# Designing a Binder for an Exposed Strand of an Invasion Protein

The surface covered here is built mostly from β-strands. One strand offers its backbone for pairing and carries a tyrosine on its face. Beside it lie a lysine and two cysteines, and the protein's C-terminal tail runs along one edge. It is a mixed surface, with greasy patches, open backbone positions and positive charge close together.

The target is an invasion protein from Hyphomicrobiales, and the sequence below may be only one domain of it. The binder is a 72-residue miniprotein. Everything here, structures and outcomes alike, was computed; nothing was measured in an assay.

Target sequence: MTMSRALIALALISAPMTSALAQTPQRTTASYDDWTVRCEVNDTTKTCEMAQAMQIKGQAQPVTQIAIGRQSSKDPMKIVFQVPINVWLPTGAKLVADDKDPGIVGVYRRCLPGACIADIEIKDDVIKKLRGLTDNGKLQFKDAALQDIAIPVSFKGFGQAYDAMTKP

Starting binder sequence: NEYADIVIELYKKFEELLDKANPKSKKEQKKARKELKKIAKKRGFKVEFVDDEGNKYLNTPDGGKYTYDENQ

Predicted structure:
């Protein structure tokens, strides 16, 4: 009878299309002093990153951000710099521990309507160096008019955030 | 992150316990908050309530201050 086919079709359409966990990924946010660990958790994956948002002095639009993470334990760790639009692309965005540090230079990959994104792989020896910093570093880049921009970066809580992000 | 799964589990238990407590009864709210702290303590976590509405942080042994959000 038609009732049996309607029940089967309704059950198939309504039940399996949403996972039990299932409506949206579940998210946690943790602060470790100046660093935030964000995790997205669903049935099959748990992906975490650590980040620090910094503001430019004087009412800080736009907001800048540094993030560190990887897609899985098998992928390389990456550092990602989010900077304003209208930046000088050839020299990238750079994180330095101090003015004598050659630093970590991210390569710009794309600009979106609200930000430009640079990134580079970051290796364990560099993470160990950053873990040991007690003073602020700087995020450095040039604007489109070739003016040097430097934003303080705190490493307070960096090691604890990194450990939390990477523990299985 | 070993704590993310635990935080999600604890927050879900907390919502269940808080839903059962009469929001107008200070006695039931106090009892529920005491039970939440006990449950969290078994996992090594400390609960920090930020208001009377049930908003809270879970403080982890490594110095983290955790919140949970089902959506963004």
């Amino acid at each position: 009878m038609t009732m049996s086919r309607a029940l089967i079709a309704l059950a198939l359409i309504s039940a399996p299309m949403t996972s039990a966990l299932a409506q949206t990924p579940q998210r946690t946010t943790a602060s470790y002093d100046d660093w935030t660990v964000r995790c997205e958790v669903n049935d099959t994956t748990k992906t975490c990153e650590m980040a620090q948002a910094m503001q430019i002095k004087g009412q800080a639009q736009p907001v800048t951000q540094i993030a560190i993470g990887r897609q899985s334990s098998k992928d390389p760790m990456k550092i990602v710099f989010q900077v304003p639009i209208n930046v000088w692309l050839p020299t990238g965005a750079k994180l330095v521990a101090d003015d004598k540090d050659p630093g970590i230079v991210g390569v710009y990959r794309r600009c979106l309507p609200g930000a430009c994104i640079a990134d580079i792989e970051i290796k364990d020896d560099v993470i160990k160096k950053l873990r040991g910093l007690t003073d602020n570093g700087k995020l450095q880049f040039k604007d489109a008019a070739l003016q040097d921009i430097a934003i303080p970066v705190s490493f307070k809580g960096f090691g604890q955030a990194y450990d939390a992000m990477t523990k299985p | 992150n070993e704590y993310a799964d635990i935080v999600i589990e604890l927050y879900k238990k907390f919502e269940e316990l808080l839903d059962k407590a009469n929001p107008k009864s200070k006695k039931e709210q106090k009892k529920a908050r005491k039970e939440l702290k006990k449950i969290a303590k078994k996992r090594g976590f400390k609960v920090e309530f930020v208001d009377d509405e049930g908003n809270k942080y879970l403080n982890t042994p490594d110095g983290g201050k955790y919140t949970y959000d089902e959506n963004q």

In the starting model, two parts of the binder did most of the work. Its last strand, around Lys65 to Asp69, paired backbone to backbone with target residues Arg27, Thr29 and Ser31. Its first helix laid Ala4, Val7 and Ile8 over target residues Gln26, Thr28, Cys39 and Val41, while binder Asp5 formed a salt bridge with target Lys46. At the tip, binder Asn1 reached Cys39, Lys46, Ala164 and Lys167 of the target.

Each variant below was compared with the reference, meaning the best design so far. The starting binder was the first reference.

## 1. Glu2→Lys

Glu2 sits in the loop before the first helix. Its backbone hydrogen-bonded with the backbone of target Pro168, in the C-terminal tail.

The Glu2→Lys variant is thought to leave this binder just as able to bind the target, so the reference stayed as it was. In the model, Lys2 lost the backbone hydrogen bond but packed against Pro168. One contact may simply have made up for the other.

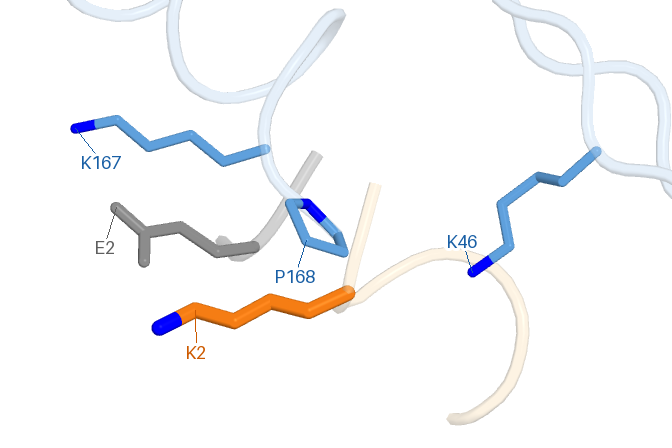
Close-up of Glu2→Lys, with the old side chain in gray, the new one in orange, and target residues Lys46, Lys167 and Pro168 in blue. Dashes in these pictures mark polar contacts in a single prediction; the text goes by what most predictions agree on, which may be fewer bonds.

## 2. Tyr3→Leu, Asp62→Ser and Tyr66→Glu

These three swaps all fell near target Tyr32. Binder Tyr3, on the first helix, made only slight contact with it. Asp62, in a loop, hydrogen-bonded to it and packed against it. Tyr66, on the last strand, did the same and also covered target Ala30.

After the three swaps, the binder is predicted to hold on to the target far more loosely than the reference does, and none was kept. The model gave no dependable placement for the variant, so its new contacts can't be read. Losing two aromatic rings and a negative charge around Tyr32 probably hurt, but the swaps can't be told apart.

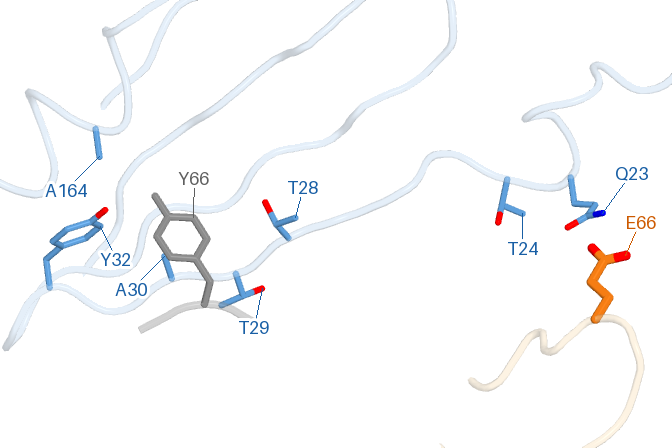
Close-up of Tyr66→Glu, laid onto the earlier design's pose, near target residues Ala30 and Tyr32.

## 3. Asp69→Tyr

Asp69 lies at the end of the binder's last strand, where its backbone paired with that of target Arg27.

The Asp69→Tyr mutant should bind the target less avidly than the reference, which was left unchanged. The variant's pose was too uncertain to show what Tyr69 touched. One plausible reason is charge: aspartate is negative and suits a neighboring arginine, while tyrosine is neutral.

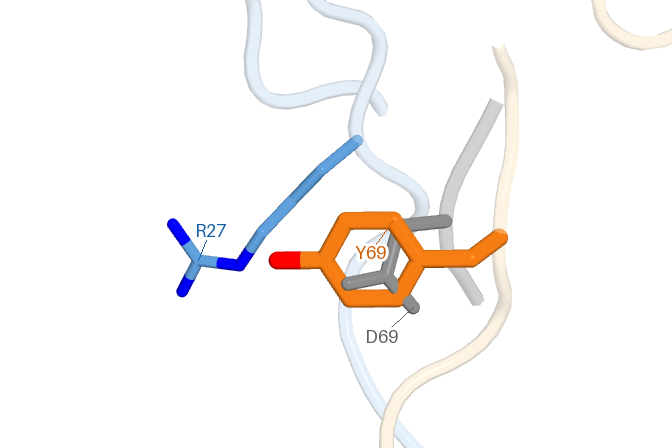
Close-up of Asp69→Tyr, laid onto the earlier design's pose, beside target Arg27.

## 4. Asp5→Thr

Asp5, on the first helix, packed against target Lys46 and formed a salt bridge with it.

The Asp5→Thr variant is thought to leave this binder less able to bind the target, and Asp5 was retained. No trustworthy set of new contacts came out of the model. Threonine carries no charge, so it can't replace the salt bridge, which is the likely reason for the loss.

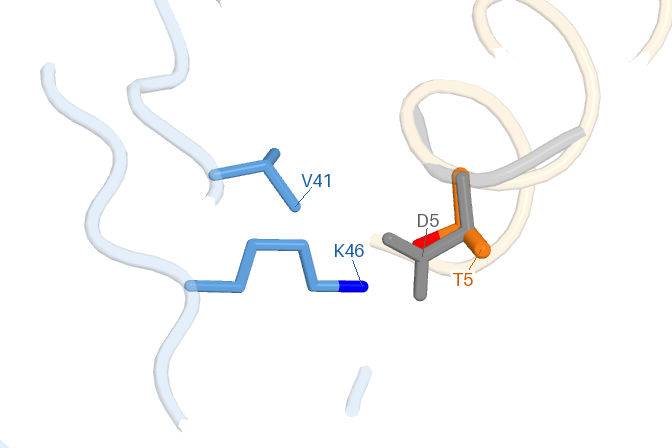
Close-up of Asp5→Thr, with target residues Val41 and Lys46.

## 5. Glu2→Lys and Val50→Leu

The lysine at position 2 returned, this time alongside a swap at Val50, a loop residue with no steady contact to the target. Glu2 still had its backbone hydrogen bond to target Pro168.

After both swaps, the binder is predicted to hold on to the target more tightly than the reference does. Both were carried forward in a new reference. Lys2 now only grazed target Lys167 and Pro168, and Leu50 touched nothing steadily, but binder Asn1 gained packing on target Cys48. Since Glu2→Lys alone had made little difference, the gain may depend on Val50→Leu or on the pair; the contacts don't settle it.

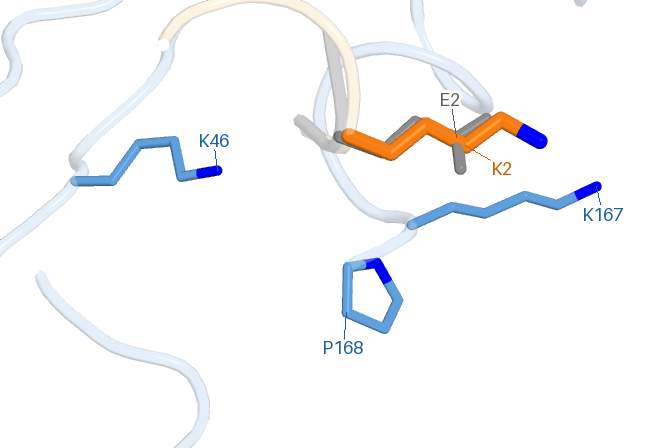
Close-up of Glu2→Lys in the paired variant, with target residues Lys46, Lys167 and Pro168.

## 6. Pro23→Ser

Pro23 sits in a binder loop away from the interface, with no steady target contact.

The Pro23→Ser mutant should bind the target far less avidly than the reference, which kept its proline. The model no longer settled on a reliable pose. With no contact to lose, the cause may lie in the binder's own fold: proline is rigid, and serine would make the loop more flexible.

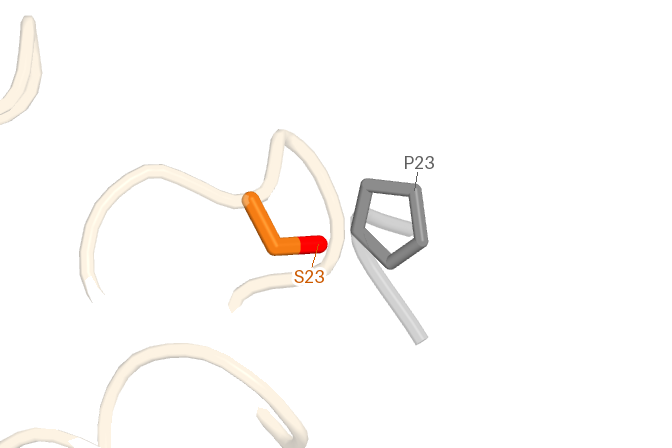
Close-up of Pro23→Ser, laid onto the earlier design's pose, with no target residue close enough to be drawn.

## 7. Leu36→Phe

Leu36 is on the binder's second helix and made no steady contact with the target.

The Leu36→Phe variant is thought to leave this binder better able to bind the target, and Phe36 joined the reference. Phe36 didn't touch the target steadily either. The contacts therefore don't explain the gain, and any benefit would have to be indirect.

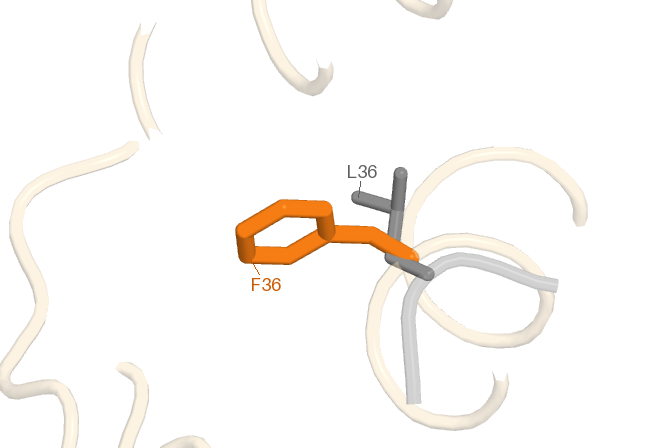
Close-up of Leu36→Phe, with no target residue close enough to be drawn.

## 8. Lys65→Glu and Asp69→Lys

Both swaps reversed a charge on the last strand. The backbone of Lys65 paired with that of target Ser31, while Asp69 made slight contact with target Arg27.

After these two swaps, the binder is predicted to hold on to the target far more loosely than the reference does, and neither was adopted. The variant's contacts were left unresolved. Lys69 would set one positive charge near another at Arg27, a likely handicap, although the share due to Glu65 is unknown.

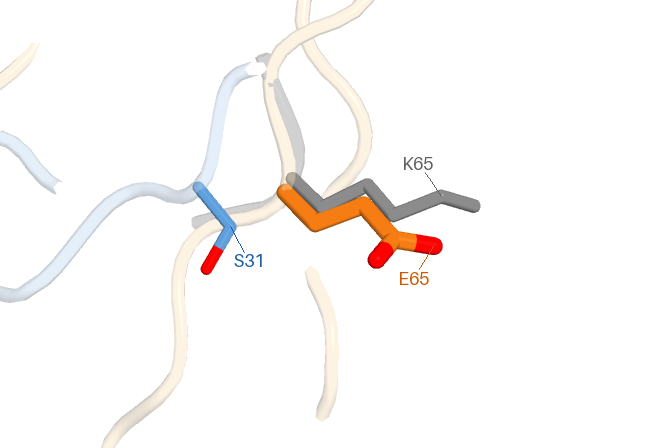
Close-up of Lys65→Glu, with target Ser31.

## 9. Asp5→Tyr and Gly63→Tyr

Asp5 held its salt bridge with target Lys46. Gly63, at the start of the last strand, lightly brushed target Ser31 and Tyr32.

The Asp5→Tyr, Gly63→Tyr mutant should bind the target far less avidly than the reference, and both original residues stayed. The model couldn't place it with confidence. Tyr5 removes the charge that faced Lys46, and Tyr63 puts a bulky ring where there had been no side chain; either could be to blame.

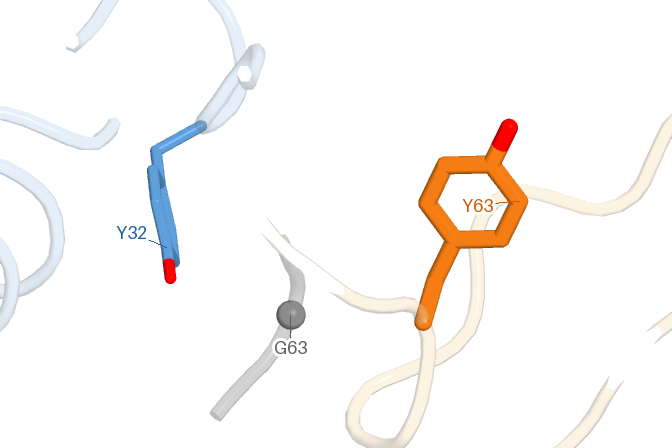
Close-up of Gly63→Tyr, laid onto the earlier design's pose, near target Tyr32.

## 10. Asn59→Lys

Asn59 belongs to the binder's second strand and had no steady contact with the target.

The Asn59→Lys variant is thought to leave this binder far less able to bind the target, so the swap was dropped. The predicted pose was not firm enough to show new contacts. Nothing in the earlier interface explains so large a loss.

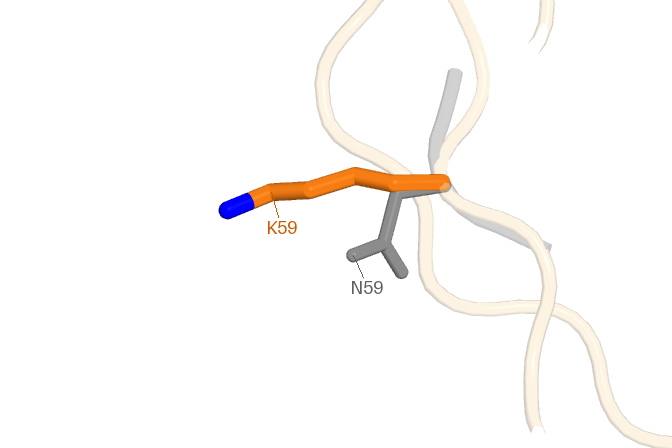
Close-up of Asn59→Lys, with no target residue close enough to be drawn.

## 11. Asp5→Ser and Ile8→Leu

Asp5 supplied the salt bridge to target Lys46. One turn along the same helix, Ile8 packed on target Gln26, Thr28 and Val41.

After this pair of swaps, the binder is predicted to hold on to the target far more loosely than the reference does, and the reference stood. No new contacts could be assigned reliably. Serine, like threonine and tyrosine before it, lacks the charge to answer Lys46. Leucine is as greasy as isoleucine but shaped differently, and its own effect remains open.

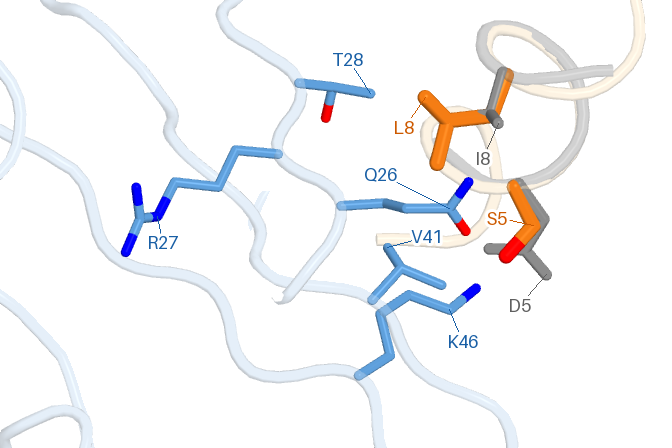
Close-up of Asp5→Ser and Ile8→Leu, laid onto the earlier design's pose, with target residues Gln26, Arg27, Thr28, Val41 and Lys46.

## 12. Ala4→Val, Asp5→Ala and Gly64→Ser

Ala4 packed on target Thr28 and Cys39, next to the Asp5 salt bridge with Lys46. Gly64, on the last strand, made slight contact with target Ser31 and Tyr32.

The mutant with all three swaps should bind the target far less avidly than the reference, and none was kept. Its pose was uncertain. Alanine at position 5 again removes the negative charge, while Val4 and Ser64 add bulk at close-fitting spots. Their separate effects can't be sorted out.

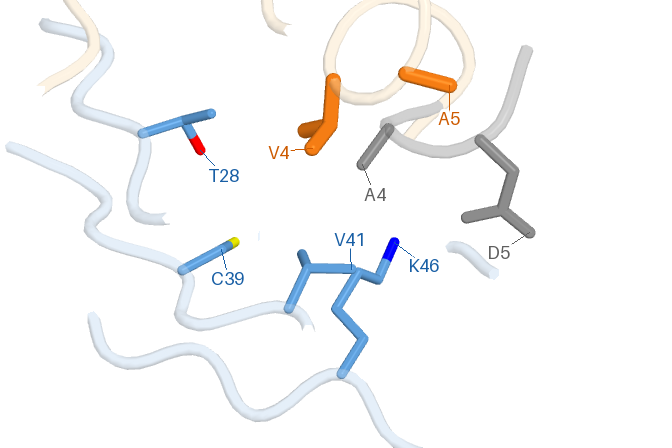
Close-up of Ala4→Val and Asp5→Ala, with target residues Thr28, Cys39, Val41 and Lys46.

## 13. Asp5→Asn, Lys12→Pro and Asp62→Ile

Here Asp5 still bridged to target Lys46, Lys12 lightly touched target Gln26 from farther along the first helix, and Asp62 hydrogen-bonded to target Tyr32 and packed on it.

The triple variant is thought to leave this binder far less able to bind the target, and the reference was unchanged. The model offered no clear replacement contacts. Asparagine is close to aspartate in size but uncharged, isoleucine can't hydrogen-bond through its side chain, and proline tends to disrupt helices. Any of these might have contributed.

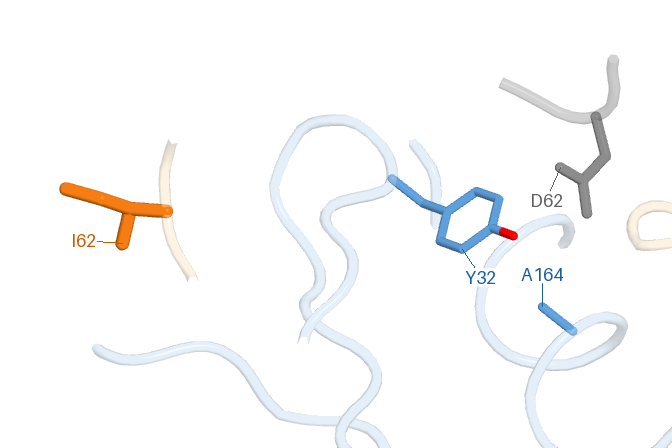
Close-up of Asp62→Ile, laid onto the earlier design's pose, with target residues Tyr32 and Ala164.

## 14. Lys2→Gly and Lys65→Tyr

Lys2, by now part of the reference, lightly touched target Lys167 and Pro168. Lys65 paired through its backbone with target Ser31.

After the two swaps, the binder is predicted to hold on to the target far more loosely than the reference does, so both lysines remained. The variant's interface could not be read with confidence. Because Lys65 made its contact through the backbone, the contacts alone don't show why its side chain would matter.

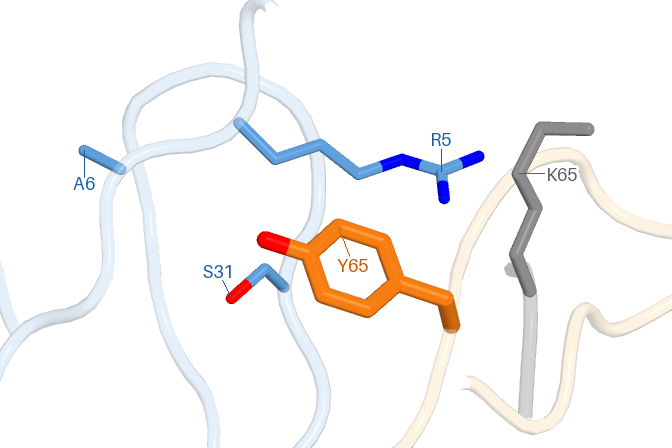
Close-up of Lys65→Tyr, with target residues Arg5, Ala6 and Ser31.

## 15. Asn1→Asp

Asn1 was busy. It packed on target Cys39, Cys48 and Ala164, its backbone hydrogen-bonded to Lys46 and to the backbone of Lys167, and its side chain hydrogen-bonded to the backbone of Ala164.

The Asn1→Asp mutant should bind the target far less avidly than the reference, which kept Asn1. Asp1 held both backbone hydrogen bonds and its packing on Cys39 and Ala164, and Lys2 gained a backbone hydrogen bond with Lys167. But the side-chain hydrogen bond to Ala164 and the packing on Cys48 were gone. Losing them probably cost more than a negative charge near two lysines could return.

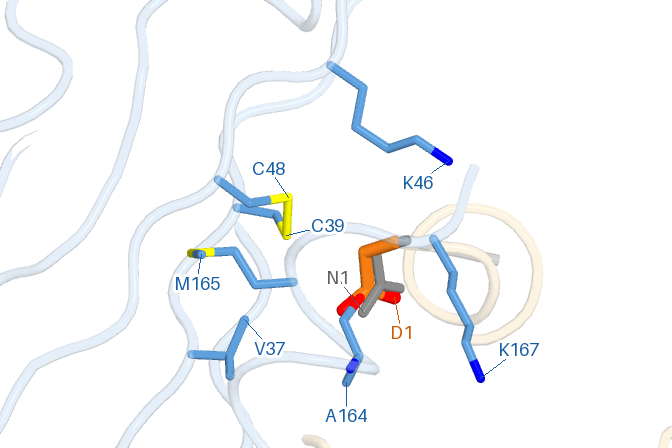
Close-up of Asn1→Asp, with target residues including Cys39, Lys46, Cys48, Ala164 and Lys167.

## 16. Phe14→Tyr, Glu15→Gln and Glu70→Pro

Phe14 and Glu15 are on the first helix, and neither touched the target steadily. Glu70, just past the last strand, had hydrogen-bonded through its backbone to target Thr24 in the starting design, but had no steady contact in the reference by this point.

The variant with these three swaps is thought to leave this binder better able to bind the target, and all three entered the reference. None of the new residues made a steady contact. The interface therefore doesn't explain the gain, and it can't be assigned to any one swap.

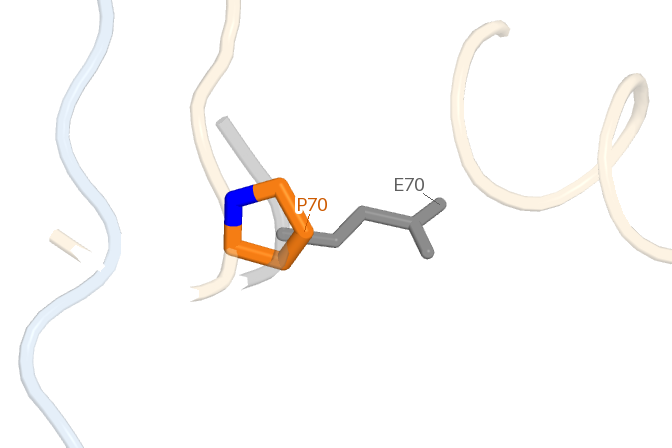
Close-up of Glu70→Pro, with no target residue close enough to be drawn.

## 17. Thr67→Ile

Thr67 sits mid-strand, doubly tied to target Thr29: its backbone paired with the Thr29 backbone, and its side chain hydrogen-bonded to that backbone as well.

After Thr67→Ile, the binder is predicted to hold on to the target far more loosely than the reference does, and Thr67 was retained. Ile67 kept the backbone pairing but not the side-chain hydrogen bond, and neighboring Tyr68 lost its packing on target Arg27 and Thr28. Isoleucine's side chain is purely greasy, so it can't make that bond, which is the likely root of the loss.

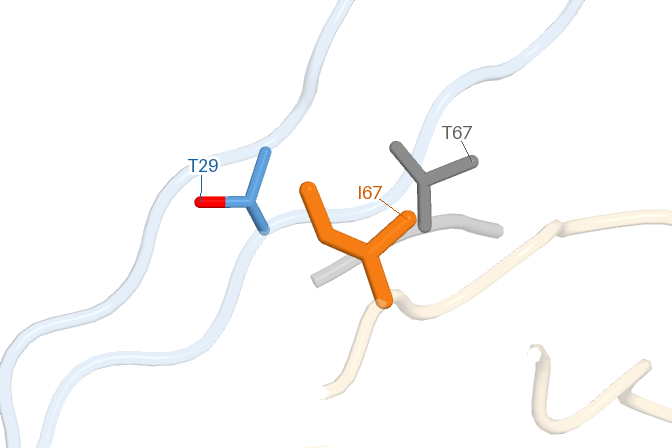
Close-up of Thr67→Ile, with target Thr29.

## The best design

The best design overall was the reference left standing after the last variant. It carries Glu2→Lys, Phe14→Tyr, Glu15→Gln, Leu36→Phe, Val50→Leu and Glu70→Pro, and is predicted to bind far better than the starting binder.

Final binder sequence: NKYADIVIELYKKYQELLDKANPKSKKEQKKARKEFKKIAKKRGFKVEFLDDEGNKYLNTPDGGKYTYDPNQ

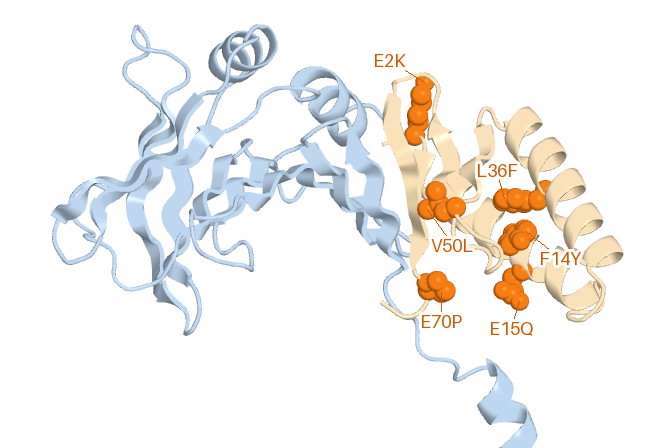
The whole final complex, with the target in pale blue, the binder in pale orange, and the side chains that differ from the start shown as orange spheres.

## What this target wants from a binder

The predictions favor keeping the original contact residues and making changes away from them. None of the six changed positions is among the main contacts of the final model, so how those changes help remains unexplained.

On the first helix, position 5 wants a negative charge facing target Lys46. All five uncharged replacements did worse in the predictions, though only threonine was tried alone. Ala4, Val7 and Ile8 form a small, greasy face over Thr28, Cys39 and Val41, and the predictions give no reason to alter it. At the tip, position 1 favors asparagine, whose side chain reaches the backbone of Ala164; even the similar aspartate was predicted to be much worse.

On the last strand, position 67 needs a side chain that can hydrogen-bond to the backbone of Thr29, as threonine does. Position 69 seems to favor aspartate near Arg27. Around target Tyr32, the model relies on Asp62 for a hydrogen bond and Tyr66 for aromatic packing, but their replacements were only tested in combinations. The same doubt covers Lys65 and the two glycines, Gly63 and Gly64.

What to avoid, then, is removing the charge opposite Lys46, putting a purely greasy residue at position 67, or crowding the glycines without testing each swap alone. Distance from the target is no guarantee of safety either: Pro23→Ser and Asn59→Lys touched nothing steadily in the reference, yet both were predicted to weaken binding greatly.